The binder covers a patch of a YCII-related domain-containing protein from Actinomycetes where a helical surface, rich in charged side chains, lies beside a beta strand.

Target sequence: MPFYLVRYAYTGDPAGRDAHRPEHKTYLAAAADRGLILGSGPFAAGEDPGAAMIYDAADRQDVVDVVEGDPFRKHGYVASYDITEWIPIVGPWAVAAVGGKS

The binder is a nanobody (VHH), starting from: QVQLQESGGGLVQAGGSLRLSCAVSGSNIIIISAGWYRQAPGKQREFVASILSNGITSYRDSVKGRFTISRDNAKNTVYLQMNSLKPEDTAVYYCNAAISRRSNRNRVRYYWGQGTQVTVSS

Predicted complex (target, then binder):
């Protein structure tokens, strides 16, 4: 299936995100258990507030559906996001992608 | 240049109904999702309802069965039908939309309306 890079840009409400982080992490963990998310994490301290995720999903709409159900989106902590189809050429994800051989 | 304009708020008796509208304007836009939030004085803003472009809806538990979200794609308008209103529903209601441009569908931004007051008297 295609891989997607997703990046969130957060609003300026870190206290709100902290309060709802357990729900957000539970939600993303469920998506990871289904094999939809291969990796997820926030940007480090000192970077612009946000997060990056790697999806293995059938299409872009599946990614949108997960993002729009995220508690951080539902509580209004996401200002914007990007979705970019990504082709893993090197590394363990290139092996996992059926079409990754070249 | 994306604008969200709410209308349809007002004063209503408990048990009554209101229909909120949110008109979304802008050139070459795609509405990925739309929804309604509300905020009472001194309280945190809370999610009320959402509708995705594929028709999936979600509701806050306290409004399920009373509120219905819908959209009219020809008018780029989102509606919230509010029935069996209770004093606890009194709040400013905000429209929210996830919007991308046809020229850059990879980038999705969230936009908010200015809010419309709903007051439910007992």
């Amino acid at each position: 299936m295609p891989f997607y890079l997703v990046r969130y840009a957060y609003t300026g409400d870190p206290a709100g995100r902290d309060a709802h982080r357990p729900e957000h992490k539970t939600y993303l963990a469920a998506a990871a258990d289904r094999g939809l998310i291969l990796g997820s994490g926030p940007f480090a301290a000192g970077e612009d507030p946000g997060a990056a995720m790697i999806y293995d999903a059938a299409d872009r709409q599946d990614v949108v559906d997960v993002v729009e159900g995220d508690p951080f989106r539902k509580h209004g902590y996401v200002a914007s996001y990007d979705i970019t189809e990504w082709i893993p050429i090197v590394g363990p994800w290139a092996v996992a992608a059926v079409g990754g051989k070249s | 240049q994306v604008q969200l304009q709410e209308s349809g708020g007002g004063l209503v008796q408990a048990g009554g109904s209101l229909r909120l509208s949110c008109a979304v304007s802008g050139s070459n836009i795609i509405i990925i999702s739309a929804g309604w939030y509300r905020q009472a004085p001194g309280k945190q803003r809370e999610f009320v309802a959402s509708i995705l472009s594929n028709g999936i809806t979600s509701y806050r538990d306290s409004v399920k069965g009373r509120f219905t979200i819908s959209r009219d794609n020809a008018k780029n308008t989102v509606y919230l039908q509010m029935n069996s209103l209770k004093p606890e529903d009194t709040a400013v209601y905000y429209c929210n939309a996830a919007i991308s441009r046809r020229s850059n569908r990879n980038r999705v931004r969230y936009y908010w309306g200015q809010g419309t007051q709903v007051t439910v008297s007992s």

All structures and binding outcomes here are computed predictions, not laboratory measurements. Numbering runs sequentially along each chain, with no antibody scheme. Each step mutates the parent, the best binder so far, which stays in place unless a variant outperforms it.

## Step 1

Binder N54 hydrogen-bonds to target D65, N106 pairs backbones with target I83, and R109 rests on target S80. What does N54K/N106Y/R109Q do?

Prediction: The variant comes out behind. Y106 keeps the backbone bond and packs against target D82, while Q109 stays on S80. K54 loses the D65 bond and only grazes target Q61, which may contribute to the decline.

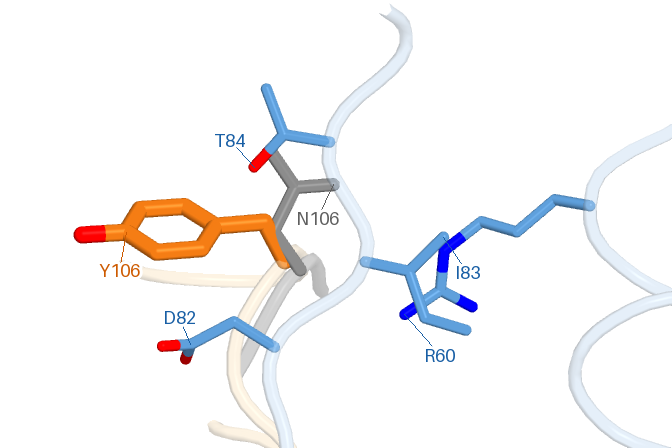
N106Y, with the old side chain gray, the new one orange, and target R60, D82, I83 and T84 blue. The close-ups each come from a single predicted structure, whose polar contacts are dashed; the text follows the consensus of the predictions, so the two can differ.

## Step 2

Binder Y110 lies against target E68, R73, V78, A79 and Y81, hydrogen-bonding to E68 and the A79 backbone. Binder N54 bonds to target D65. How does N54S/Y110N fare?

Prediction: Predicted binding is greatly reduced, and the binder cannot be placed reliably. Asparagine is probably too small and polar to replace the ring's packing, though N54S may share the blame.

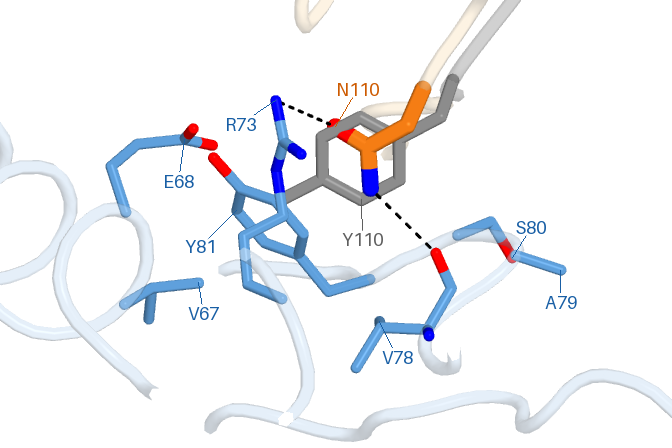
Y110N among target E68, R73, V78, A79 and Y81.

## Step 3

What if the same D65 bond and tyrosine packing are altered by N54R/Y110M?

Prediction: Predicted binding is essentially unchanged. R54 forms salt bridges with target D62 and D65, and M110 keeps most of tyrosine's contacts, except those with E68. In the framework, F47 gains target K74 while Y37 loses its bond to target R73. Gains and losses may cancel, and the parent stays.

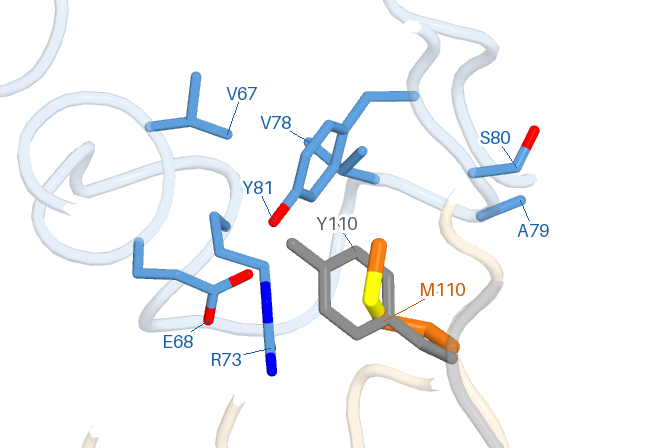
Y110M among target E68, R73, V78, A79 and Y81.

## Step 4

In CDR3, A98 only brushes target E68 and R73, R105 has no lasting partner, and Y110 spans helix and strand. What comes of A98M/R105P/Y110M?

Prediction: Predicted binding is improved, and this becomes the parent. M98 packs against target R73 and Y81, M110 sits on target G76 and A79, and P105 stays free. Binder I32 and F47 gain packing, while Y37 and N96 lose their bonds to R73. The flexible methionines may share out the surface that tyrosine covered, though no mutation is tested alone.

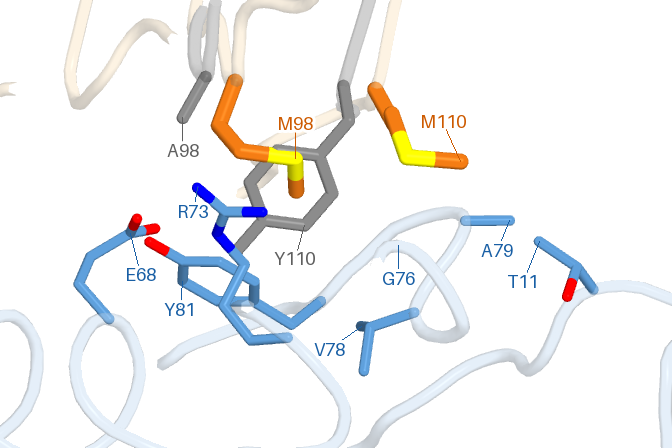
Y110M and A98M with target R73, G76, A79 and Y81.

## Step 5

Binder S33 hydrogen-bonds to target E68 and R73, while binder N96 now scarcely reaches R73. Does S33R/N96A help or hurt?

Prediction: It is expected to hurt badly, leaving no dependable binding arrangement. Arginine may be too bulky for serine's place and would put a positive charge beside R73.

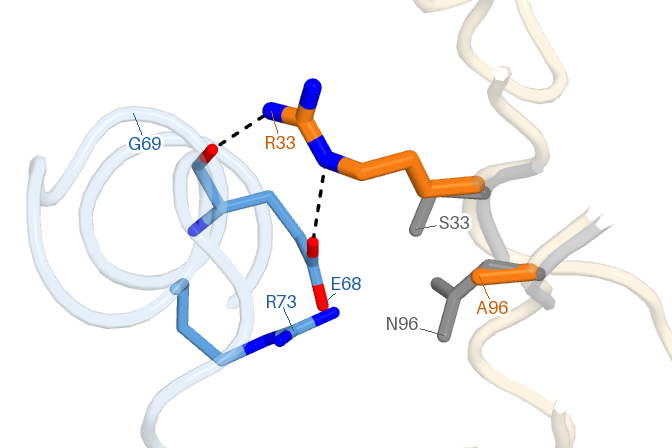
S33R and N96A near target E68, G69 and R73.

## Step 6

Binder I32 leans on target E68, P105 has no steady contact, and N106 hydrogen-bonds to target R60 and the I83 backbone. What follows from I32L/P105F/N106W?

Prediction: The variant falls far behind, with no trustworthy model of the complex. Losing the R60 bond or proline's stiffness could matter, but there are no contacts to confirm either.

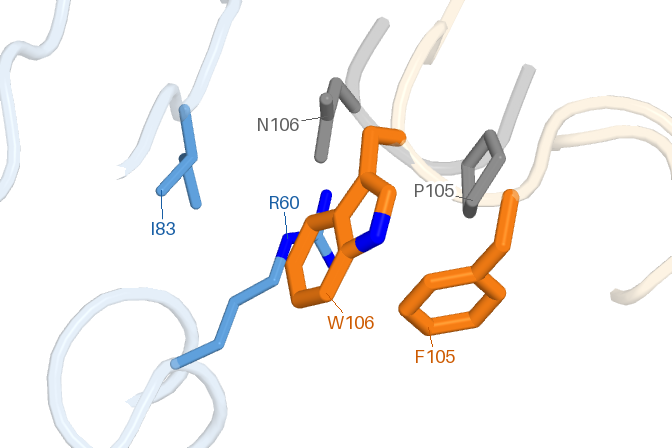
N106W and P105F, overlaid on the parent's pose, near target R60 and I83.

## Step 7

Binder I32 and L52 both touch target E68, and binder S33 bonds to it and to target R73. How does I32F/S33G/L52I compare?

Prediction: It is far inferior by the score, and its placement is uncertain. Glycine removes serine's hydroxyl while the other side chains change shape, plausibly spoiling the fit around E68.

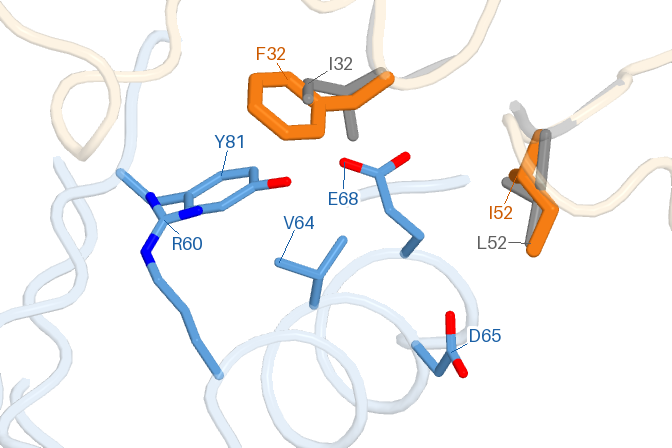
I32F and L52I, overlaid on the parent's pose, near target V64, D65 and E68.

## Step 8

In CDR2, L52 rests against target E68, and N54 now only skims target D65. What is the effect of L52R/N54R?

Prediction: The pair comes out ahead and is carried forward. R52 keeps the packing and adds a hydrogen bond to the E68 backbone, while R54 forms salt bridges with target D62 and D65. Long, positive side chains appear well matched to this acidic helix.

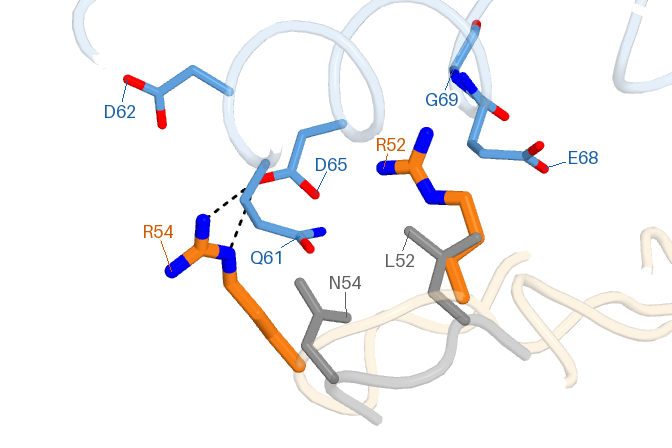
L52R and N54R beside target D62, D65 and E68.

## Step 9

Binder S33 bonds to target E68 and R73, S53 to target Q61 and D65, and R54 to target D62 and D65. What happens with S33L/S53R/R54S?

Prediction: Predicted binding drops sharply, and no convincing complex emerges. Leucine's side chain cannot hydrogen-bond and serine cannot form salt bridges, so much of the polar network is probably lost.

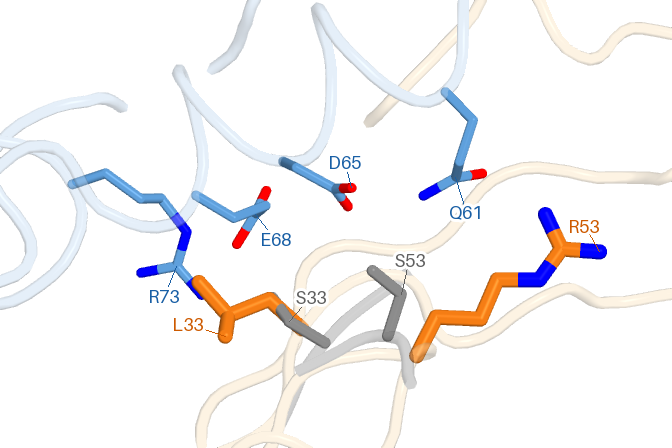
S33L and S53R, overlaid on the parent's pose, with target Q61, D65, E68 and R73.

## Step 10

Binder R54 pairs with target D62 and D65, and M110 lies on target G76 and A79. What if R54N/M110Y restores their starting identities?

Prediction: The reversal is expected to hurt greatly, with the binder's position left unresolved. Asparagine gives up the charge, and tyrosine may now compete with binder M98 for space. A residue that fits one parent need not fit another.

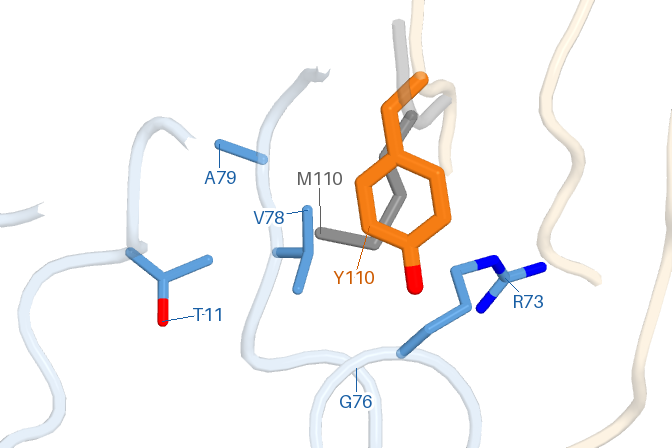
M110Y, overlaid on the parent's pose, near target R73, G76, V78 and A79.

## Step 11

Binder R52 bonds to the backbone of target E68, and M98 covers target R73 and Y81. Where does R52K/M98Y land?

Prediction: It lands behind the parent. Y98 keeps the packing and adds a bond to the backbone of target V78, but K52 touches E68 without hydrogen-bonding. Since lysine preserves the charge, arginine's reach may matter, or the rigid ring may fit less comfortably than methionine.

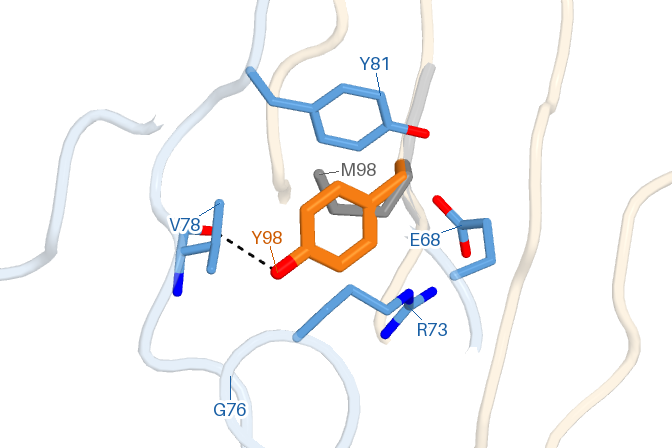
M98Y with target R73, V78 and Y81.

## Step 12

Binder S33 hydrogen-bonds to target E68 and R73, S53 to target Q61 and D65, and N106 to target R60 and I83. What does S33Q/S53Y/N106M bring?

Prediction: Predicted binding is much reduced, and the binder finds no clear seat. All three side chains grow, which may crowd sites suited to short hydrogen-bonding groups.

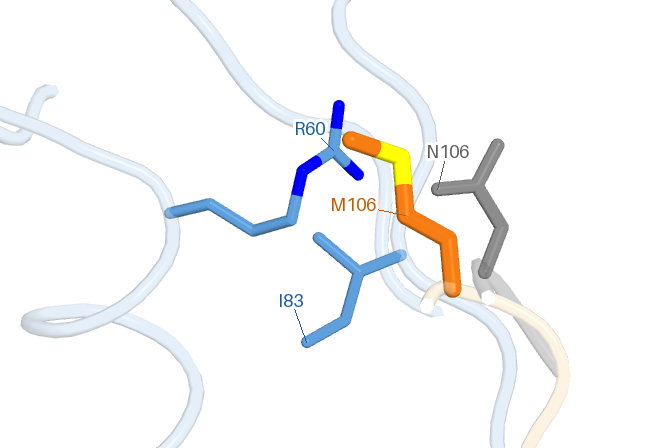
N106M, overlaid on the parent's pose, near target R60 and I83.

## Step 13

Binder R52 packs against and bonds to target E68, while V108 rests on target Y81 and pairs with its backbone. How does R52M/V108T turn out?

Prediction: It comes out far behind, and the binder shifts. M52 keeps only the packing, T108 has no stable contact, and binder S33 loses its bond to target R73. Threonine resembles valine in shape, but its hydroxyl may suit the Y81 surface poorly.

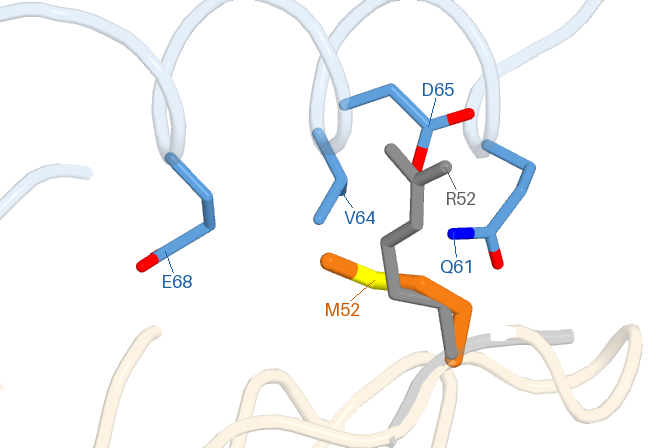
R52M, with the parent overlaid on the variant's pose, near target Q61, V64, D65 and E68.

## Step 14

Binder S58 has no regular partner, whereas R107 forms a salt bridge with target D82. What results from S58D/R107P?

Prediction: The variant is superior by the score and becomes the parent. D58 forms a salt bridge with target K74, while P107 only grazes the strand. Nearby, binder P105 engages target R60 and N106 meets D82, although N106 loses its backbone pairing with target I83 and R109 leaves target S80. The new charge pair, a stiffer loop, or both may outweigh the losses.

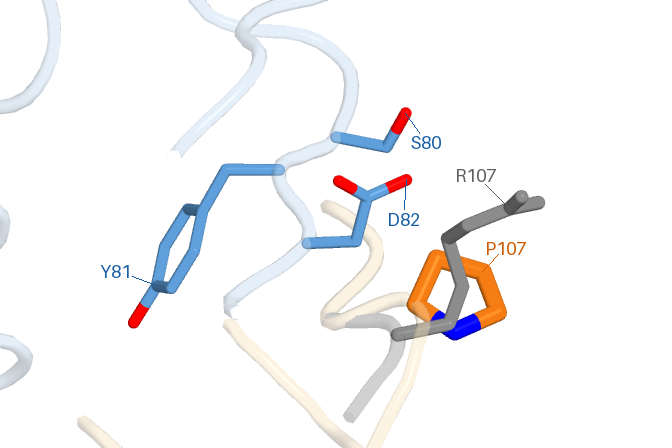
R107P beside target S80, Y81 and D82.

## Step 15

Binder D58 now pairs with target K74, and V108 still lies on target Y81. What does D58G/V108T change?

Prediction: Predicted binding is severely reduced, with no reliable placement. Glycine cannot keep the salt bridge, and threonine again puts a polar group at a packing site. Either could be responsible.

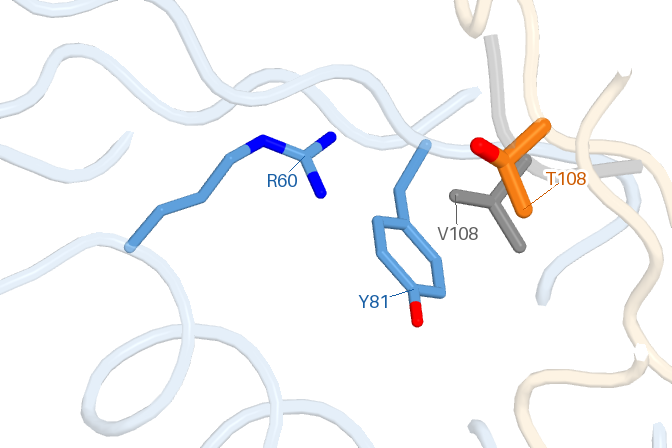
V108T, overlaid on the parent's pose, near target R60 and Y81.

## Step 16

Binder S33 links target E68 and R73, and D58 holds target K74. How does the design respond to S33A/D58E?

Prediction: It is far inferior by the score. The binder moves, with A33 on target R34 and E58 on target G35. Because glutamate keeps the charge, the missing serine hydroxyl is the likelier cause, though the longer acid may contribute.

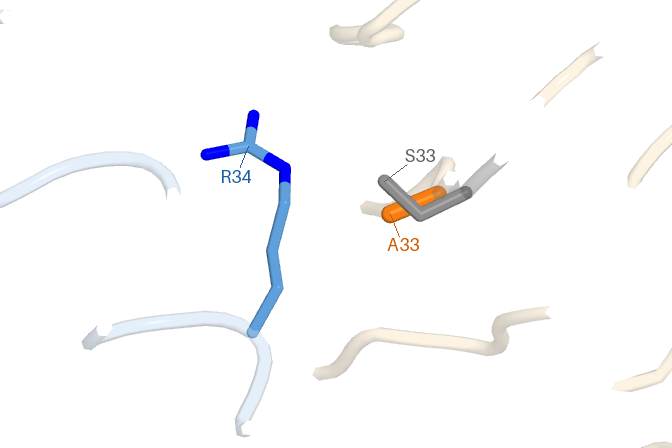
S33A, with the parent overlaid on the variant's pose, beside target R34.

## Step 17

Binder S33 and R52 both hydrogen-bond to target E68, and S33 also reaches target R73. What is expected of S33Q/R52L?

Prediction: The pair is expected to hurt considerably. Q33 retains the R73 bond, and both new residues pack against E68, but neither hydrogen-bonds to it. Packing alone seems a poor substitute here.

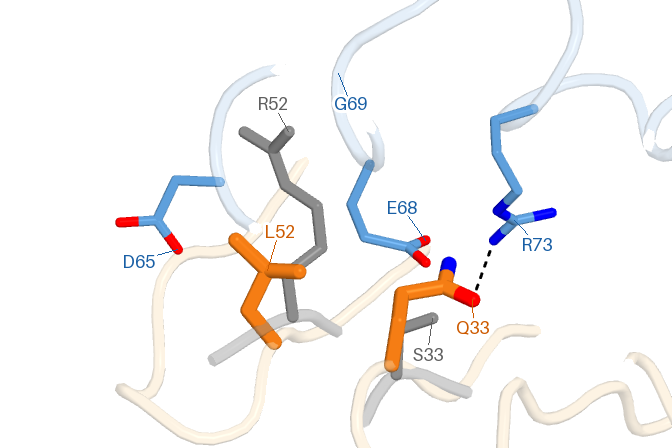
S33Q and R52L with target D65, E68, G69 and R73.

## What this target wants

The best design comes from step 14. It carries L52R/N54R/S58D/A98M/R105P/R107P/Y110M and is far ahead of the start in the prediction, with a confidently modelled interface.

Final sequence: QVQLQESGGGLVQAGGSLRLSCAVSGSNIIIISAGWYRQAPGKQREFVASIRSRGITDYRDSVKGRFTISRDNAKNTVYLQMNSLKPEDTAVYYCNAMISRRSNPNPVRMYWGQGTQVTVSS

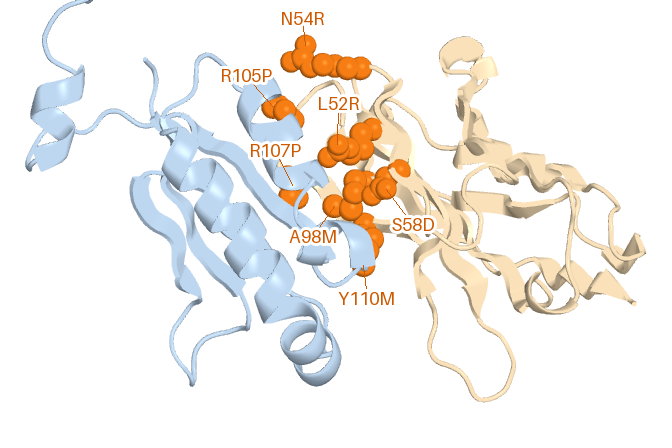
The whole final complex, target pale blue and binder pale orange, with side chains that differ from the start as orange spheres.

On the helical surface, the predictions favor a small hydroxyl side chain at binder position 33, bonding to target E68 and R73. They also favor complementary charge in CDR2: arginines at 52 and 54 against target E68, D62 and D65, and aspartate at 58 opposite target K74. Binder S53 adds hydrogen bonds to target Q61 and D65, and framework Y37 and F47 also hold K74.

Along the strand and its neighboring loop, they favor nonpolar side chains in CDR3, with methionines at 98 and 110 and valine at 108, supported by backbone bonds to target A79 and Y81. Binder P105 and N106 extend the interface to target R60, while the salt bridge to target D82 appears dispensable when binder D58 is present.

The predictions argue against replacing binder S33, making position 108 polar, enlarging S53 or N106, or giving up the CDR2 charges. Each of these changes comes with other mutations, so the warnings rest on recurring patterns rather than isolated effects.